# Mutating a nanobody against TsaE

The target is the tRNA threonylcarbamoyladenosine biosynthesis protein TsaE, from the Bacteroidota/Chlorobiota group.

Target sequence: MSELLQSTSEQQTREAARSMASSLQRGDVVALYGELGAGKTQFVKGLCDGFRVRDAVTSPTFVILNRYSGVDGRNKEIFLFHFDLYRVQSAEEIYDLGYEEFLFGNGICVVEWAERLGTLLPSRRYDVKIAFGEGADERRISIDRVE

Starting nanobody, numbered sequentially like the target: QVQLQESGGGLVAAGGSLRLSCAASGNISRFLLVGWYRQAPGKERELVASILISGKTKYADSVKGRFTISRDNAKNTVYLAMASLKPEDTAVYYCAADKQIYLYFLRGLGFEADYWGQGTQVTVSS

Folding the sequences together gives this model.
Amino acid sequence: MSELLQSTSEQQTREAARSMASSLQRGDVVALYGELGAGKTQFVKGLCDGFRVRDAVTSPTFVILNRYSGVDGRNKEIFLFHFDLYRVQSAEEIYDLGYEEFLFGNGICVVEWAERLGTLLPSRRYDVKIAFGEGADERRISIDRVE
Amino acid sequence: QVQLQESGGGLVAAGGSLRLSCAASGNISRFLLVGWYRQAPGKERELVASILISGKTKYADSVKGRFTISRDNAKNTVYLAMASLKPEDTAVYYCAADKQIYLYFLRGLGFEADYWGQGTQVTVSS
């Protein structure tokens, strides 16, 4: 299943992610790809909107993992684990974190800079790629289910 | 809001043992990281032990092998079991928690905690 979307604003990027959230279930992994400033954190905010997360969704310098609390479509508590691996240089750096318990657990994992994990990413996941378009605020967003 | 409350401190002879408890008024499993800090008179506050929601632990070198941190999610409590206590362990012990994990935590000791307890005094007599 593949989608290709255009976005002309941070709000449109956030809304695309909000719409995607309705397709996510516990255990799902969303791998985010894109250059610095492409809008990955805005996409995370949109996913969190879809789960009615009330936590502040940020990616402060040197934070590598956040946990947000939201609700699913049946008003049951669901957790989102937001990884930002921009500054991580190797998988060894995150072994002590126990990242596998999150990636194969019962929450939703959203991984910015997912290429830093390489083959450690679950084979069953969503790949979201955000690329710059021609306009300053333009983005091209692809969403692919990977098996 | 979530409040953290320490207990189990007191006076103990050198070589003795104590178990500190950190109870949360809310759900302690909402934190990714819970830890114990201590502050001796005239010294900086230092991280003693930490436990991640995954169950992985870290210890300061000065307490390694003597202290054990553990978590009981059913009781909403984190424990610090302290054995072979020395006068140098005399301090106020604080429970601290964070919803975030920083890269420098993985590379060394310490984390920035948003939630702190009031502290419990541990005094080890010679």

Every structure here is a computer model, and every effect on binding is a prediction from scoring those models, not a measurement.

## Design 1: I28L, S29D, K56R, Q100R

With I28L, S29D, K56R and Q100R, the nanobody scores level with the starting sequence, which remains the working design. In CDR2, Arg56 gains hydrogen bonds to the backbone of the target's Tyr95 and Asp96, while in CDR3, Arg100 loses the one glutamine made to target Asn66. Gain and loss may cancel. In CDR1, Asp29 keeps a backbone hydrogen bond to target Arg67, and position 28 stays off the interface.

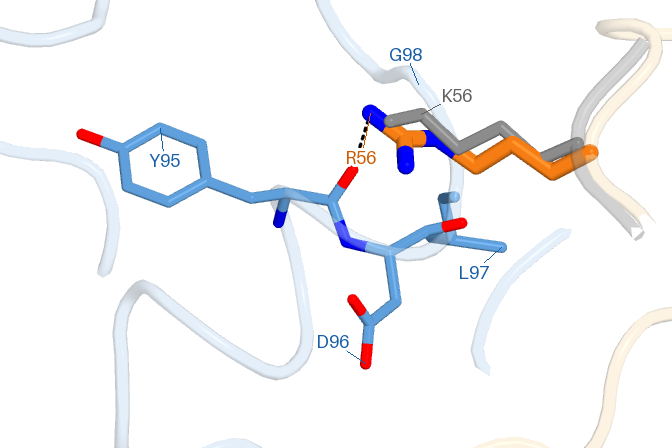
K56R near target Tyr95, Asp96, Leu97 and Gly98, with the old side chain in gray, the new one in orange and target residues in blue. In every panel, a dashed line is a polar contact in that particular model; a bond that most other predictions lack is treated as absent in the text.

## Design 2: I53V, I101V, Y102F

I53V, I101V and Y102F together leave the score about unchanged and are not kept. Val53 still touches the target's Phe102, and Val101 preserves the backbone pairing with target strand residues Ile64 and Leu65. The binder's new phenylalanine lies against target Phe62 and Val63, as tyrosine did. These hydrophobic contacts seem to tolerate modest trimming.

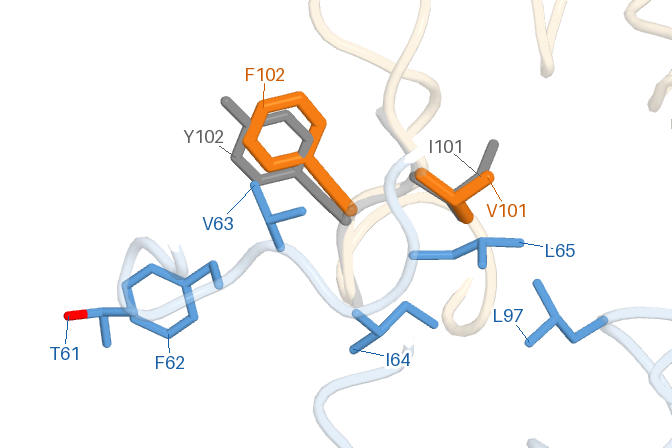
I101V and Y102F beside target Phe62, Val63, Ile64, Leu65 and Leu97.

## Design 3: R30S, L32S, L52N, Y102H

The combination of R30S, L32S, L52N and Y102H scores far below the working design. The model cannot place this binder reliably, so only the old contacts offer clues. Leu32 sat against the target's Leu65, Asn66, Arg67, Phe81 and Phe102, Leu52 against its Leu97, and Tyr102 against its Phe62 and Val63. Making all three smaller and more polar probably removes too much hydrophobic surface, though no single mutation can be blamed.

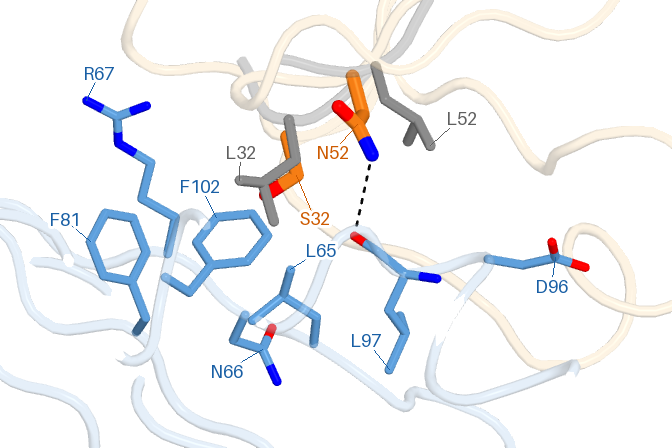
L32S and L52N with target Leu65, Arg67, Phe81, Leu97 and Phe102.

## Design 4: R30I, K56R, K99F, Q100K

R30I, K56R, K99F and Q100K score above the starting sequence and become the working design. Ile30 keeps the backbone hydrogen bond to the target's Arg67 without putting a positive charge beside it. Phe99 likewise replaces a cation, retaining its backbone pairing and adding side-chain contact with that arginine. Less repulsion is a plausible reason, but the credit is shared. Arg56 rests against target Asp96, while Lys100 touches target Val63 and Asn66 without glutamine's hydrogen bond.

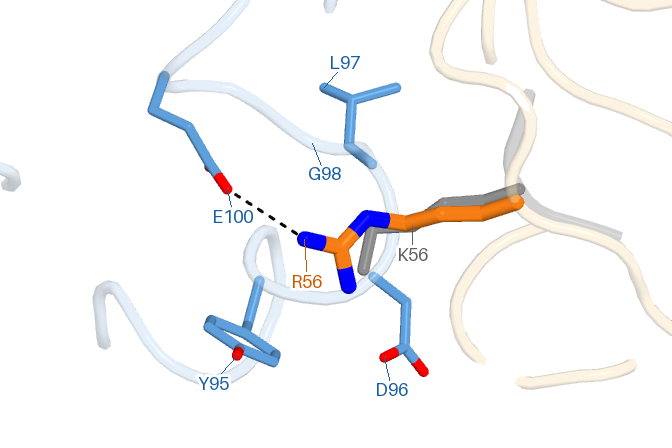
K56R among target Tyr95, Asp96, Leu97, Gly98 and Glu100.

## Design 5: I28L, R56Y, F99R

Adding I28L, R56Y and F99R gives a design that scores below the working one. Tyr56 hydrogen-bonds to the target's Asp96 and touches its Leu97 and Gly98, but removes a positive charge from an acidic area. Arg99 loses the backbone pairing with target Arg67 and brings like charges together. Either could be costly, whereas Leu28 remains out of contact.

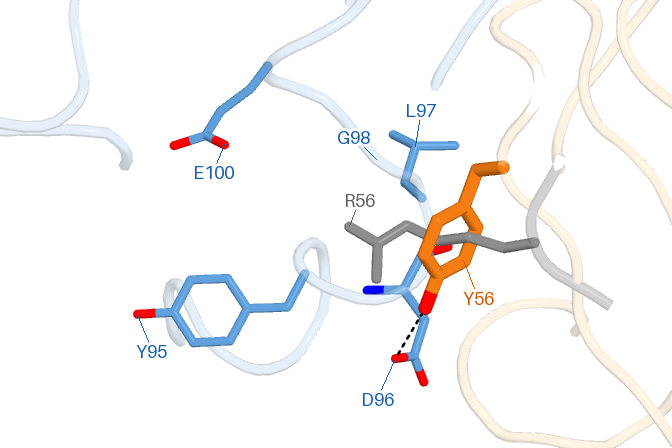
R56Y with target Tyr95, Asp96, Leu97, Gly98 and Glu100.

## Design 6: S29R

S29R alone scores about the same as the working design and is dropped. Neither serine nor arginine holds a lasting contact with the target here, which would explain why such a big change in size and charge matters so little.

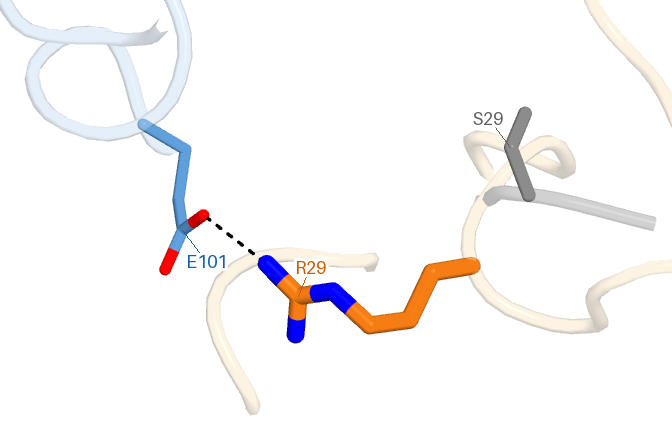
S29R and target Glu101, with the old binder superimposed on the new pose.

## Design 7: L32R

With L32R, the design scores far below the working one, and no dependable binding pose emerges. This time the CDR1 leucine is tested alone. It was nestled against the target's Leu65, Phe81 and Phe102, next to Asn66 and Arg67. Arginine probably fails on two grounds, putting a charge into a greasy patch and placing it near another arginine.

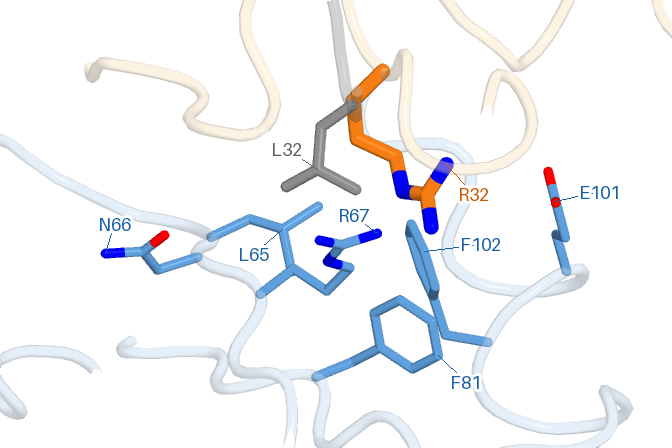
L32R amid target Leu65, Asn66, Arg67, Phe81, Glu101 and Phe102.

## Design 8: S29D, S54T, F111G

S29D, S54T and F111G score above the working design and are all carried forward. The clearest change is in CDR2. Ser54 only grazed the target, but Thr54 hydrogen-bonds to its Glu101 and presses against its Phe102, a good use of threonine's hydroxyl and methyl groups. Nearby, the binder's Leu52 reaches target Phe102, and Ile53 reaches target Phe79 and Phe81. Asp29 only skims the target and position 111 makes no lasting contact, so S54T is the likeliest contributor, though it is not tested alone.

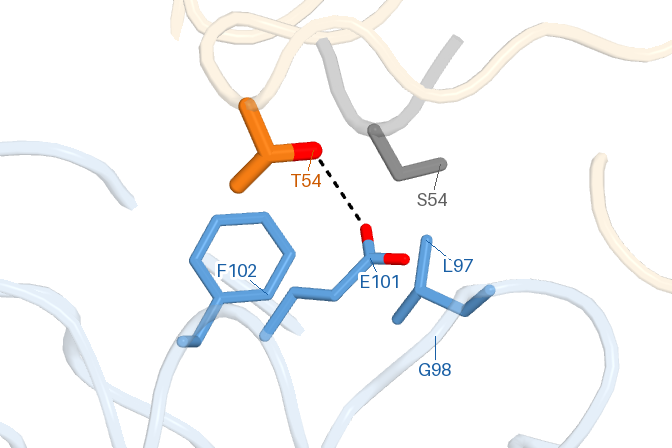
S54T beside target Leu97, Gly98, Glu101 and Phe102.

## Design 9: L52A, L103Y, R107F

Together, L52A, L103Y and R107F score far below the working design. Tyr103 adds contacts, including a hydrogen bond to the target's Glu93. However, Phe107 cannot replace arginine's salt bridge to that glutamate, and Ala52 is too short to reach target Leu97 and Phe102. The binder's Thr54 also loses its hydrogen bond. These losses apparently outweigh anything the tyrosine offers.

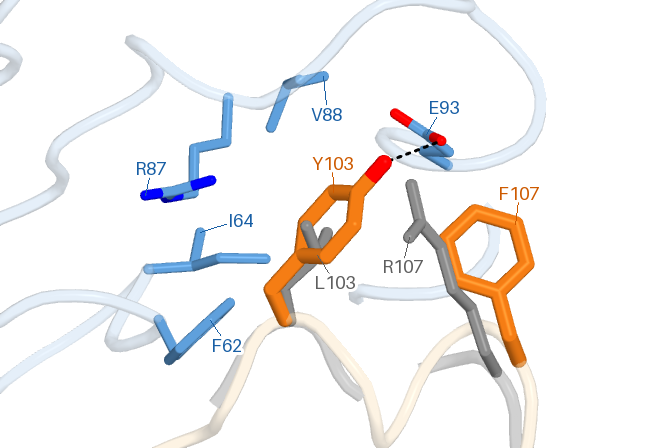
L103Y and R107F near target Phe62, Ile64, Arg87, Val88 and Glu93.

## Design 10: I30T, L103Q, L106Y

I30T, L103Q and L106Y put the score below the working design's. Thr30 keeps its backbone bond to the target's Arg67, and Gln103 adds hydrogen bonds to target Glu93 and the Arg87 backbone. Tyr106 trades contact with target Ile94 for Asp96, while the binder's Leu52 slips off target Leu97. The new hydrogen bonds may not repay the cost of putting polar groups where two leucines covered target Ile64.

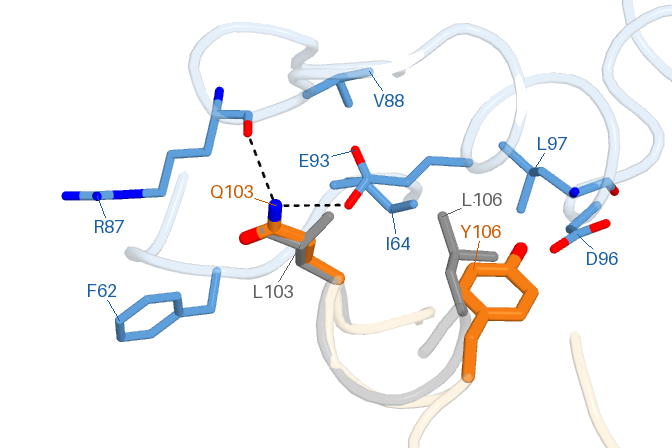
L103Q and L106Y with target Ile64, Arg87, Glu93, Asp96 and Leu97.

## Design 11: F99E

The single mutation F99E scores above the working design and takes its place. Its own contacts do not explain this: Glu99 gives up both the backbone pairing and the side-chain contact with the target's Arg67, and only brushes its Asn66. A negative charge near that arginine may help, although no salt bridge appears.

The rest of the binder also shifts. Asp29 replaces Ile30 as the backbone partner of target Arg67, Arg56 bonds to the backbone of target Tyr95, and Lys58 reaches target Asp96. Meanwhile, Leu32 leaves target Phe81 and Phe102.

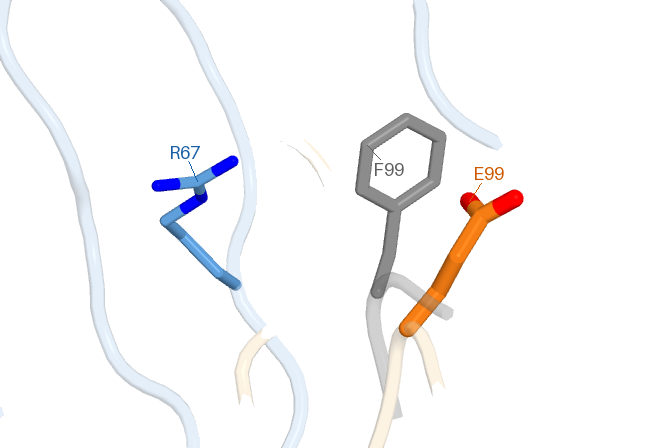
F99E next to target Arg67.

## Design 12: F105N

On its own, F105N scores below the working design. Phe105, in CDR3, only grazes the target's Asp96, and asparagine makes no persistent contact. The binder's Leu103 also loses its side-chain contact with target Phe62, and Arg107 fits less closely against target Gln89. The ring may help shape the loop, but that is an inference.

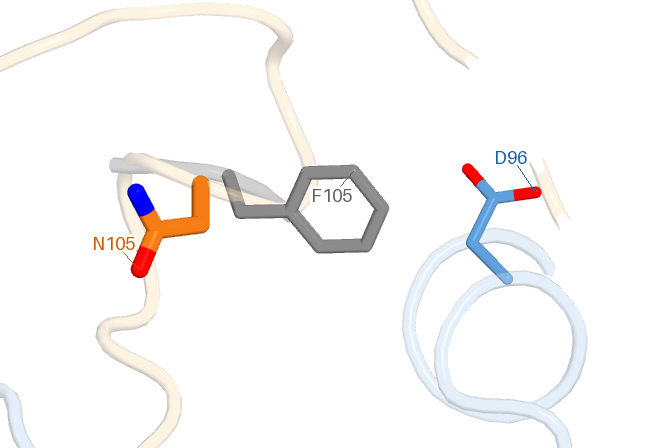
F105N near target Asp96.

## Design 13: L106P

L106P scores far below the working design. Leu106 lay across the target's Ile64 and the helical residues Glu93, Asp96 and Leu97, and proline holds on to none of them. Next door, the binder's Arg107 loses its hydrogen bonds to target Arg87 and Gln89. Proline restricts the backbone and lacks an amide hydrogen, so it probably distorts CDR3 as well as removing a hydrophobic anchor.

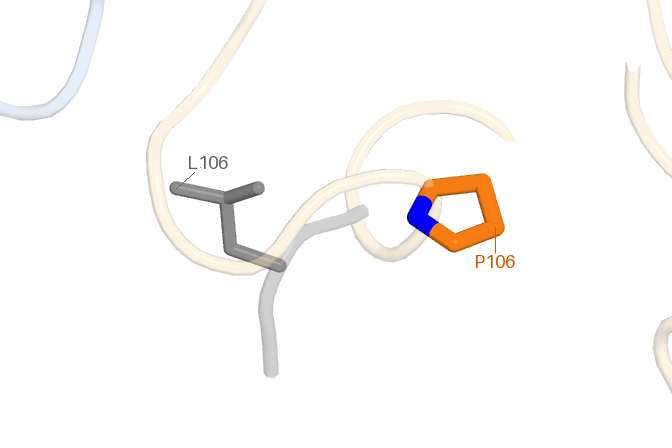
L106P with the old binder superimposed on the new pose, and no target residue close enough to draw.

## Design 14: I28L, F105N, E112K

I28L, F105N and E112K come out even with the working design, which stays. None of the new side chains settles on the target, and the binder's Arg107 again loosens against target Gln89. Since F105N alone lowers the score, the other mutations may compensate, perhaps through Lys112 making the binder less negative toward an acidic surface. The contacts give no direct explanation.

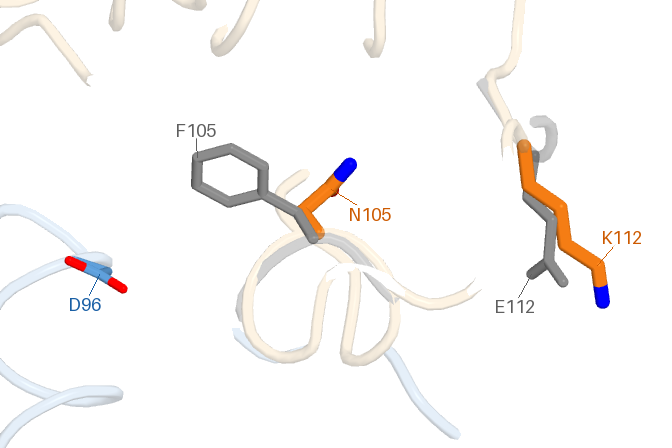
F105N and E112K, with target Asp96.

## Design 15: D29N, R56T, I101Y

With D29N, R56T and I101Y, the score falls far below the working design's. Asn29 keeps the backbone bond to the target's Arg67, and Tyr101 still pairs with its Ile64 and Leu65. Thr56, however, loses arginine's salt bridge to target Glu101 and hydrogen bond to target Tyr95. The binder's Lys58 also loses its salt bridge to target Asp96. Weaker charge pairing is a likely cause, though the bulky tyrosine may contribute.

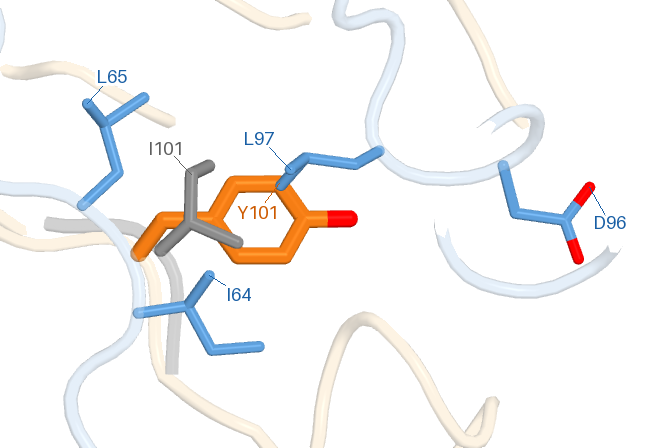
I101Y beside target Ile64, Leu65, Asp96 and Leu97.

## Design 16: I30R, R56Y, F105N, L109E

This set, I30R, R56Y, F105N and L109E, scores below the working design. Tyr56 lies along the target's Asp96, Leu97 and Gly98, but lacks arginine's bonds to target Tyr95 and Glu101. Arg30 returns a positive charge to the edge of target Arg67, while Asn105 and Glu109 stay off the surface. With F105N already unfavorable alone, the drop cannot be pinned on position 56.

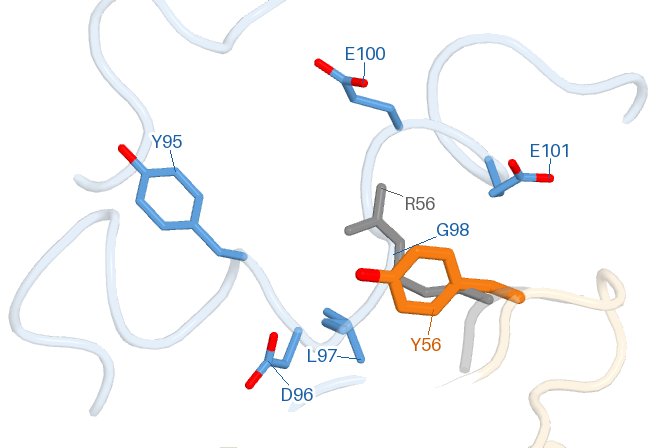
R56Y with target Tyr95, Asp96, Leu97, Gly98 and Glu101.

## Design 17: D29N, L32V, R56K, R107M

D29N, L32V, R56K and R107M score far below the working design. Asn29 preserves its backbone bond, but the shorter Val32 loses the target's Leu65 and Asn66. Lys56 keeps a positive charge yet forms neither the salt bridge to target Glu101 nor the bond to target Tyr95. Met107 abandons all of arginine's contacts with target Arg87, Gln89 and Glu93. Several anchors weaken at once, so their separate costs are unknown.

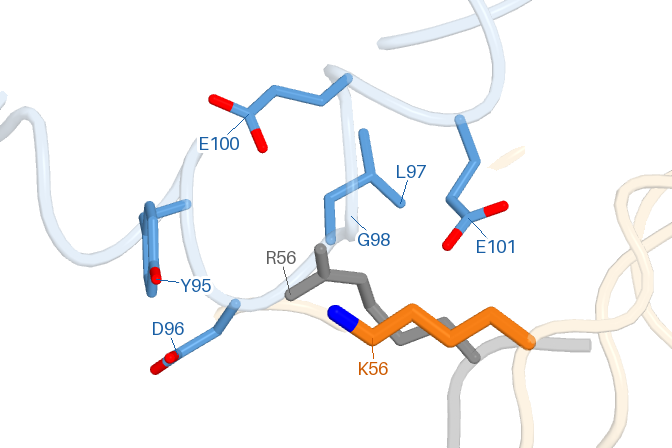
R56K near target Tyr95, Asp96, Gly98, Glu100 and Glu101.

## Design 18: D29I, I30P, Y102N, F105D

Combining D29I, I30P, Y102N and F105D scores far below the working design. Ile29 moves onto the target's Glu77 and Phe79, Pro30 takes over the backbone bond to its Arg67, and Glu99 gains a salt bridge to that arginine. In CDR3, however, Asn102 offers target Val63 less surface than tyrosine did, and Asp105 puts a negative charge where phenylalanine bordered target Asp96. Those two changes may outweigh the gains.

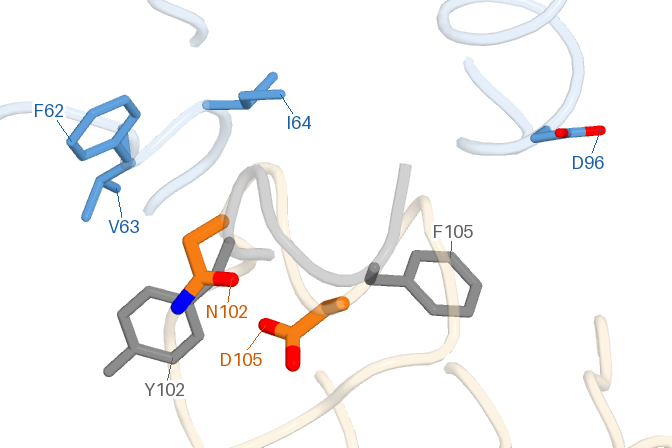
Y102N and F105D with target Phe62, Val63, Ile64 and Asp96.

## What the predictions favor

The best overall is design 11, which scores far above the start and has a confidently modelled interface. It carries S29D, R30I, S54T, K56R, K99E, Q100K and F111G.

Final sequence: QVQLQESGGGLVAAGGSLRLSCAASGNIDIFLLVGWYRQAPGKERELVASILITGRTKYADSVKGRFTISRDNAKNTVYLAMASLKPEDTAVYYCAADEKIYLYFLRGLGGEADYWGQGTQVTVSS

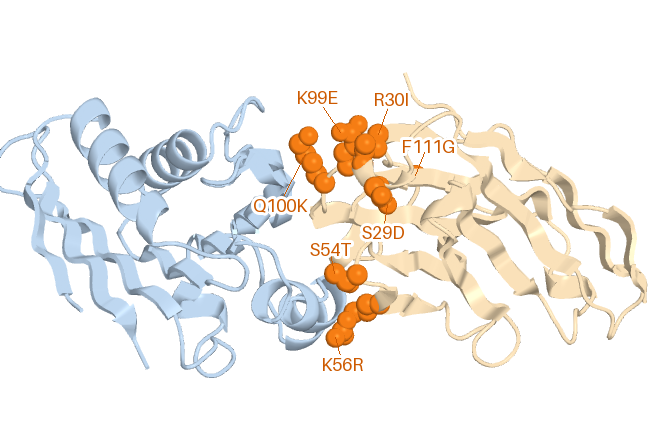
The final complex, with the target in pale blue, the binder in pale orange and side chains that differ from the start as orange spheres.

The predictions favor a CDR3 whose backbone pairs with the target's Phe62, Ile64 and Leu65 through binder positions 101 and 103. Hydrophobic side chains cover that area: isoleucine or valine at 101, an aromatic ring at 102, and leucines at 103 and 106. In CDR1, Leu32 belongs against target Leu65, while Ile53 and Thr54 in CDR2 cover target Phe102.

Around this core, the models favor complementary charge. The binder's Arg56, Lys58 and Arg107 pair with the target's Glu101, Asp96 and Glu93, respectively. Near target Arg67 the preference seems to reverse, with uncharged isoleucine at binder position 30 and glutamate at 99.

The clearest things to avoid, each tested alone, are arginine at 32, proline at 106 and, less severely, asparagine at 105. Designs that shrink Leu52 or replace Arg56 or Arg107 also score lower, though always alongside other mutations. Extra hydrogen bonds do not guarantee better predicted binding, particularly when they come at the expense of hydrophobic cover or a salt bridge.